The site on bifunctional aspartokinase I/homoserine dehydrogenase I from Enterobacterales poses a two-part chemical problem. An open strand edge needs backbone hydrogen bonds, and beside it a long groove of aliphatic and aromatic side chains needs a nonpolar partner of matching shape.

Target sequence: MRVLKFGGTSVANAERFLRVADILESNARQGQVATVLSAPAKITNHLVAMIEKTISGQDALPNISDAERIFAELLTGLAAAQPGFPLAQLKTFVDQEFAQIKHVLHGISLLGQCRIASTLR

Starting minibinder, 67 residues: MPPKARIVSVRKDPDDPGSVEVVLIVNGPGDVPRYIFLYYVFLLRYALFGDDDDEELREEFNELLND

Predicted structure:
């Protein structure tokens, strides 16, 4: 069994993602592969910022939109590089995940603004 | 049917709050881009809402990986 380790910069964008996928596929043809992946720093920064802004009553929508765009660009790049990639199914899955994230963050925002904004919800 | 891929461990780094490490086992060359993409969705949910080594979340994604 081979063990491969990829840091957050190795998976920071669609180009690097595809390089990691190519390396994993080449090694997996030779036998079982164990992969250690770290979260991409750019995505984690948006995740932290969207929670912090929501708690402090700031607008988190730019951070949510940036995270959505990163995942959309990854899906587009993967679909372009690999025939039969299940773009429609995975996009639906990602859209549902972000809808849930938006719902949770909106609920947190309402708790912080309950006596002011109840008529707006 | 034997698993094609499996998330076997996950942890947050307590000294770096944005850092999450995941170990993924891959047993063949097929579907690797899908595995890595689903792994990213797992990281998204785990970083926002997960505990260290959240077994329920990990098993949910292991079922998706092998669909």
């Amino acid at each position: 069994m081979r063990v491969l380790k990829f840091g957050g910069t190795s998976v920071a964008n669609a180009e690097r993602f595809l390089r990691v996928a190519d390396i994993l596929e080449s090694n997996a043809r030779q036998g079982q592969v164990a992969t250690v992946l770290s979260a991409p720093a750019k995505i984690t920064n948006h995740l932290v910022a969207m929670i912090e802004k929501t708690i402090s009553g700031q607008d988190a929508l730019p951070n949510i939109s940036d995270a959505e765009r990163i995942f959309a660009e990854l899906l587009t790049g993967l679909a372009a590089a690999q025939p039969g990639f299940p773009l429609a199914q995975l996009k639906t899955f990602v859209d549902q995940e972000f809808a849930q994230i938006k719902h949770v963050l909106h609920g947190i925002s309402l708790l912080g603004q309950c006596r002011i904004a109840s008529t707006l919800r | 049917m034997p698993p094609k891929a499996r998330i076997v461990s996950v942890r947050k780094d307590p000294d770096d709050p944005g850092s999450v490490e995941v170990v993924l086992i891959v047993n063949g060359p097929g579907d690797v881009p899908r595995y890595i993409f689903l792994y990213y969705v797992f990281l998204l949910r785990y970083a926002l809402f997960g505990d260290d080594d959240d077994e329920e979340l990990r098993e949910e994604f292991n079922e998706l990986l092998n669909d």

All structures and effects on binding described here come from computation, not measurement.

The binder's second strand pairs with the target's edge from V33 to A39. Its first helix fills the groove, among target residues such as F17, F71, L75 and I101, and its second helix rests against target F93. Each variant is made from the best design so far, the incumbent, and compared with it.

E21K, in the binder's second strand, leaves predicted affinity about where it was. The glutamate forms a salt bridge with target K5, whereas the lysine puts a positive charge beside that same residue. Since even a charge reversal is tolerated, the pairing probably contributes little. The starting design remains the incumbent.

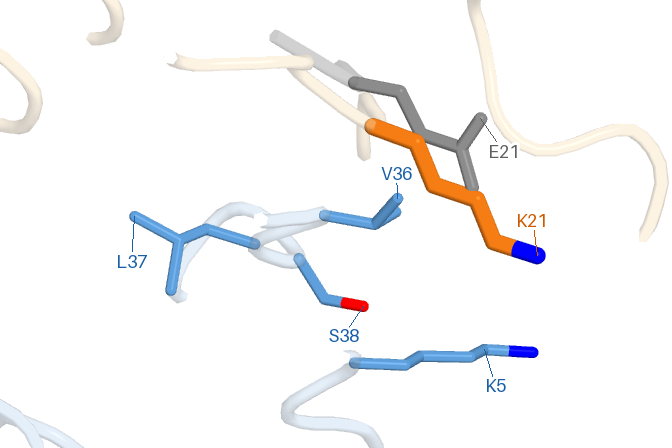
E21K is shown with the old side chain in gray, the new one in orange, and target K5, V36, L37 and S38 in blue. Here and below, any dashes link polar atoms that lie close in one sampled model; the text follows the consensus of the predictions, so the two can differ.

V23N, further along that strand, is level with the incumbent by the score and is not kept. Valine and asparagine both only graze target T35 and V36, although binder L24 gains a contact with T35. A side chain so lightly engaged can apparently turn polar at little cost.

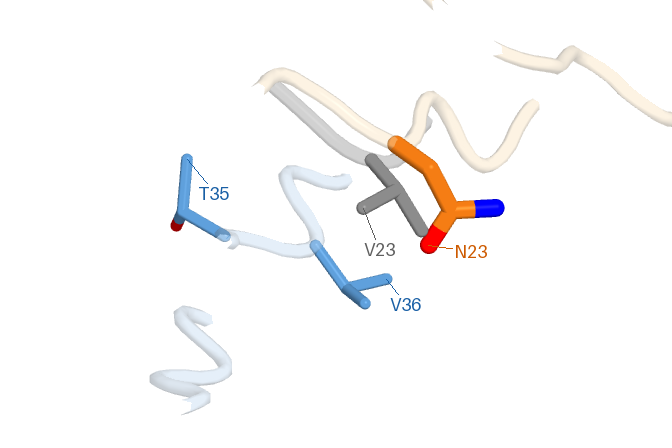
V23N is shown beside target T35 and V36.

With Y39F, in the first helix, predicted affinity is essentially unchanged. Removing the hydroxyl removes a hydrogen bond to the backbone of target L37, while the ring still lies against that residue. Nearby, binder V41 gains contact with target F71, and binder Y40 loses target L74. The hydrogen bond seems dispensable, and the incumbent stands.

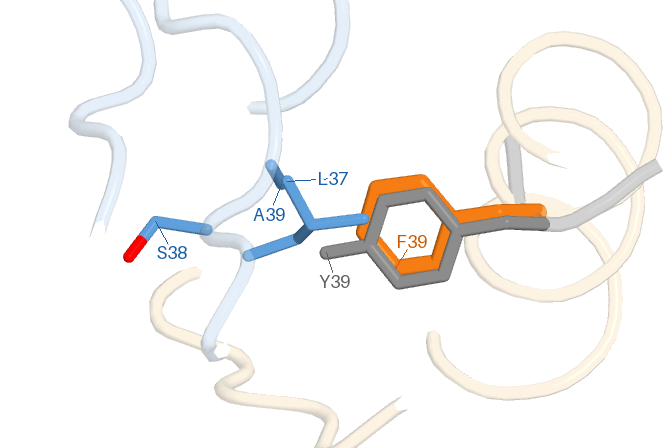
Y39F is shown with target L37, S38 and A39.

L48N, near the end of the first helix, makes no clear difference to the score and is set aside. Leucine touches target L47, I51 and I101, and asparagine keeps L47 and I51. This end of the groove may be open enough to water to accept an amide.

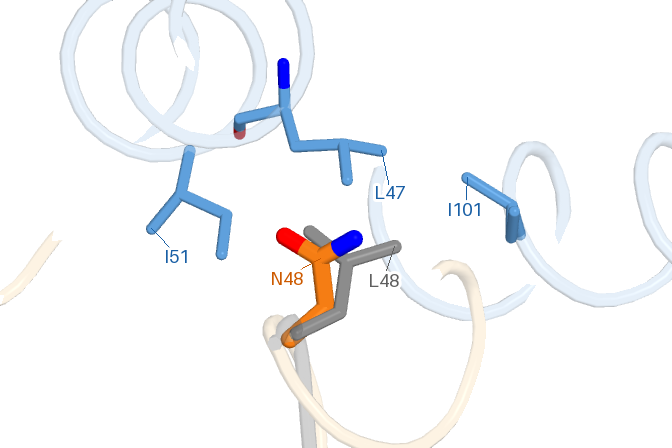
L48N appears among target L47, I51 and I101.

Y39V, in the first helix, brings a large increase in predicted affinity and becomes the incumbent. Valine keeps the contact with target L37 and gives up the hydrogen bond. Phenylalanine does the same without benefit, and shares the shifts at binder Y40 and V41, so the likely cause is removal of the ring. New contacts from binder V26 to target L24 and from binder I36 to target L37 suggest that a compact side chain lets the helix and strand settle closer.

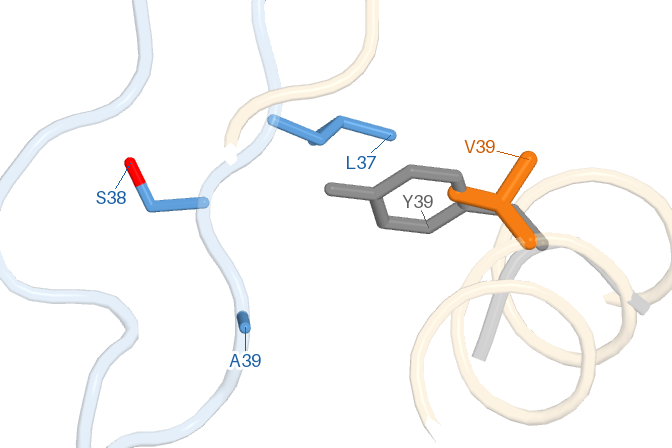
Y39V is shown against target L37, S38 and A39.

The paired swaps V26I and G28D, at the end of the second strand and in the following loop, are superior by the score, and both are carried forward. Like valine, the isoleucine touches target L24 and hydrogen-bonds through its backbone to target V33. The glycine brushes target A28, while the aspartate has no lasting partner. Binder L24 and P29 gain contacts with target T35 and A28, respectively. Fuller packing or an altered loop could be responsible, but neither swap is tested alone.

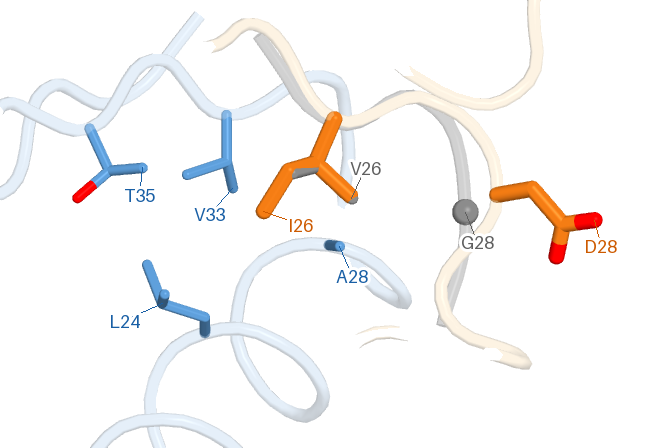
V26I and G28D are shown with target L24, A28, V33 and T35.

Predicted affinity decreases with V32A, early in the first helix, so the valine stays. It reaches target A21, L24 and E25, whereas alanine falls short of L24. The lost methyl groups probably leave a gap against that nonpolar side chain.

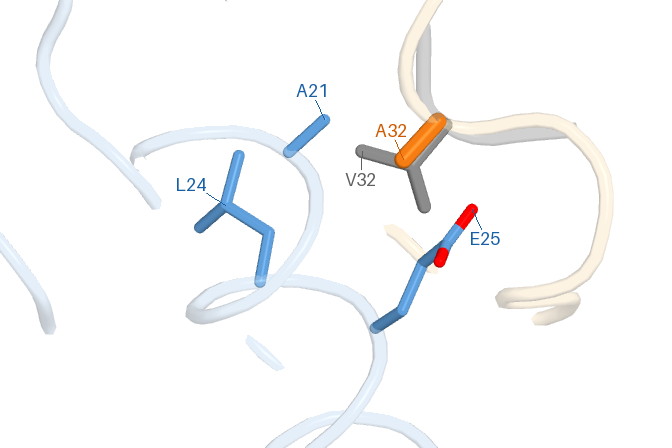
V32A is shown facing target A21, L24 and E25.

Combining Y40L and L43A in the first helix gives a variant on a par with the incumbent, and neither swap is retained. Leucine preserves the tyrosine's contacts with target V11, F17 and F71 but loses P40. At binder position 43, leucine lies against target S38 and A39, while alanine only skims A39. Some bulk appears expendable here, though opposing effects of the swaps cannot be excluded.

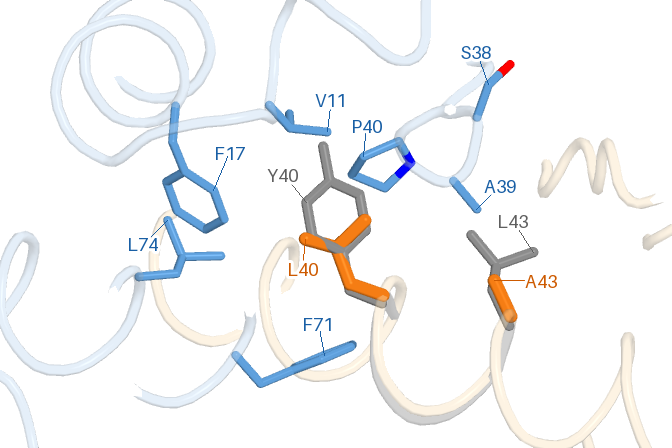
Y40L and L43A appear with target V11, F17, S38, A39, P40, F71 and L74.

D67Q, at the binder's C-terminus, has no appreciable effect on predicted affinity. Aspartate makes no persistent contact, and glutamine only just reaches target Q89, as might be expected at a loose chain end. The incumbent is unchanged.

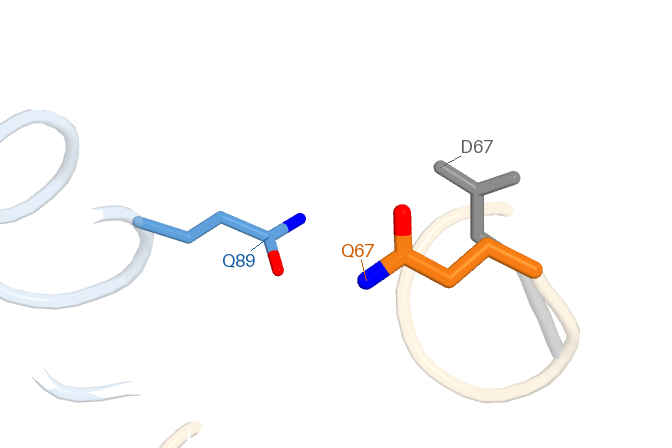
D67Q is shown near target Q89.

The score also holds steady for E21L, in the second strand, which is not adopted. Leucine keeps the glutamate's contact with target V36 but cannot form its salt bridge with K5. Together with E21K, this suggests that charge matters little at this position.

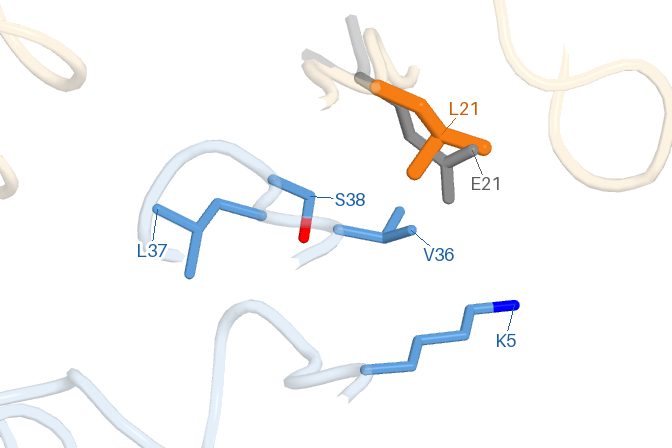
E21L is shown with target K5, V36, L37 and S38.

F37L, in the first helix, roughly ties with the incumbent and does not replace it. Phenylalanine sits among target F71, L74, L75, L90 and V94, and the smaller leucine loses L74 and V94. Binder R34 gains contact with target L90, while binder I36 and R45 lose packing against target L37 and E97, respectively. The remaining nonpolar contact seems sufficient without an aromatic ring.

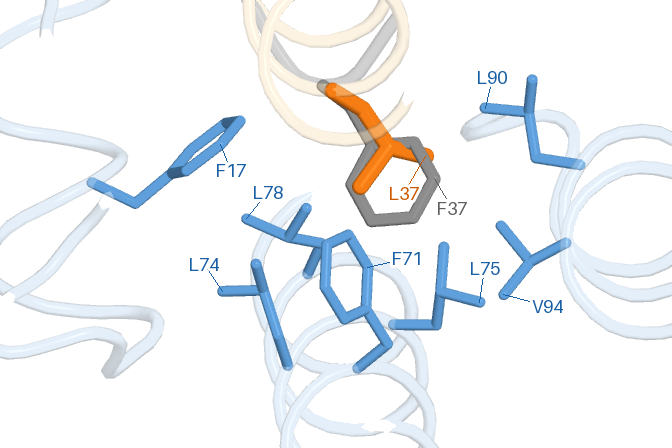
F37L is shown amid target F17, F71, L74, L75, L78, L90 and V94.

L44F, later in the same helix, neither raises nor lowers predicted affinity appreciably, and leucine is kept. The ring retains contact with target L47, F71, F98 and I101 and adds I43, M50 and A67, but binder Y40 loses target F71. The extra reach may be offset by crowding of this neighbor, so touching more residues need not mean a better fit.

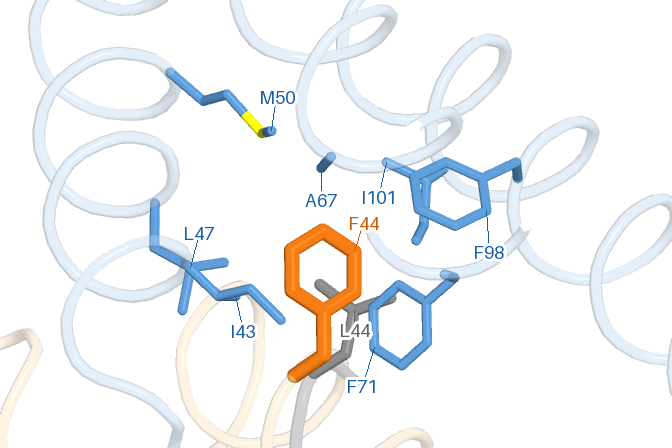
L44F appears among target I43, L47, M50, A67, F71, F98 and I101.

F37Y, in the first helix, is comparable to the incumbent by the score and is passed over. Tyrosine adds a hydrogen bond to the backbone of target F71 and trades contact with L90 for L78. The cost of taking a hydroxyl out of water may cancel what the bond provides. As with leucine, this pocket appears to accept more than one large, mostly nonpolar shape.

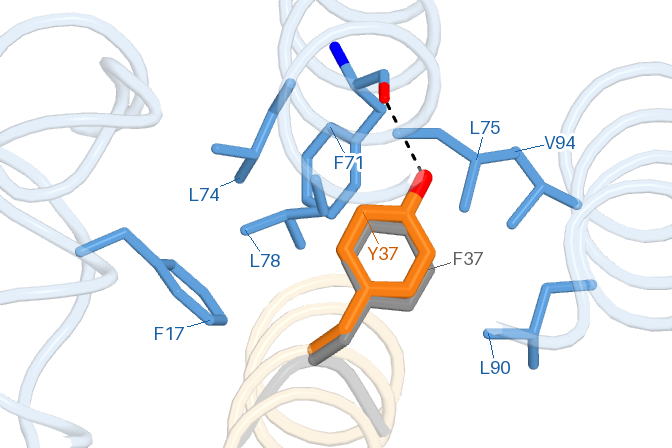
F37Y is shown with target F17, F71, L74, L75, L78, L90 and V94.

V10A, in the binder's first strand, increases predicted affinity and gives a new incumbent. Neither valine nor alanine has a stable contact with the target. Binder E21 gains contact with target S38 and loses its salt bridge to K5, but these shifts do not explain the gain. An indirect effect through the binder's own sheet is possible.

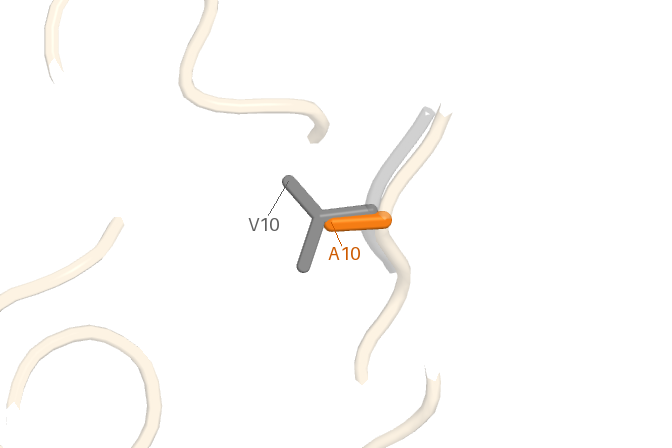
V10A is shown with no target residue close enough to draw.

For S19K, in the loop before the second strand, predicted affinity stays much the same, and serine remains. Serine has no regular partner, and lysine makes only glancing contact with target T44. Binder P17 and I36 pick up target I51 and V20, respectively, without evident benefit.

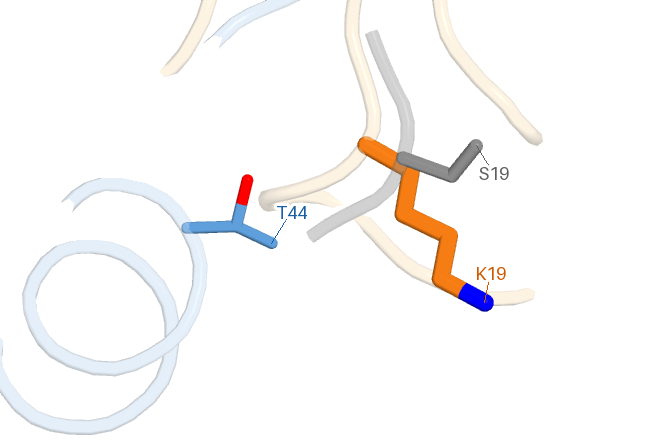
S19K is shown near target T44.

R45K, in the first helix, is neither superior nor inferior by the score, so the incumbent keeps arginine. Both side chains lie against target E97 and form a salt bridge with it. Either cation seems to serve, although this swap does not test whether the charge is needed.

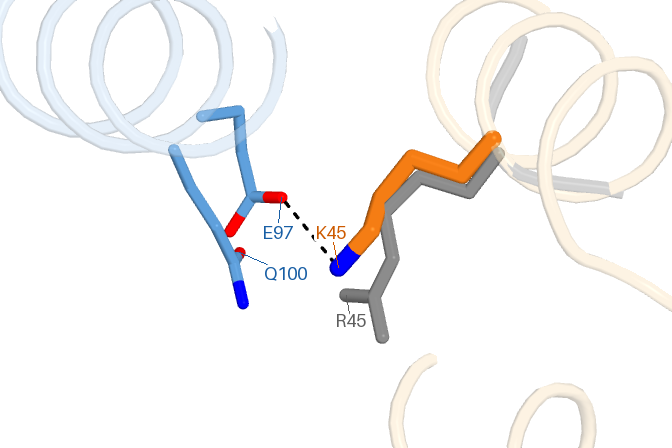
R45K is shown beside target E97 and Q100.

The best design overall carries V10A, V26I, G28D and Y39V, and its predicted affinity is far higher than that of the start.

Final sequence: MPPKARIVSARKDPDDPGSVEVVLIINDPGDVPRYIFLVYVFLLRYALFGDDDDEELREEFNELLND

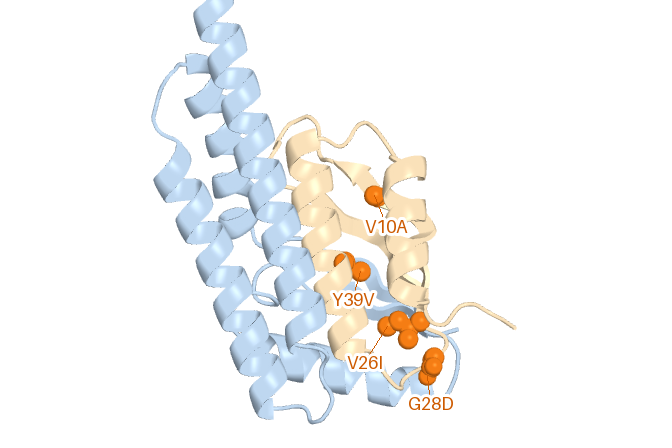
The whole final complex is shown with the target in pale blue, the binder in pale orange, and the side chains that differ from the start as orange spheres.

The predictions favor a binder that pairs with the target's strand edge and fills the adjacent groove with a nonpolar helix face. The backbones of binder positions 20, 22, 24 and 26 carry the pairing, while the side chains at 21 and 23 tolerate the swaps tried. In the groove, binder positions 37, 40 and 44 suit large, mostly nonpolar residues, with leucine and aromatic side chains faring similarly, though position 40 is varied only alongside 43. Binder I36, L38, V41, F49, F61 and L64 complete the modelled nonpolar surface but are untested. Position 48 accepts leucine or asparagine, and position 45 accepts either arginine or lysine opposite target E97.

The clearest predicted preferences concern size. Binder position 39, against target L37, favors compact valine over an aromatic ring, and position 32 favors valine, which is large enough to reach target L24. Isoleucine at 26 with aspartate at 28 is favored as a pair, as is alanine at 10, away from the interface. The choices to avoid are tyrosine or phenylalanine at 39 and alanine at 32, and an extra side-chain hydrogen bond or salt bridge should not by itself be expected to raise predicted affinity.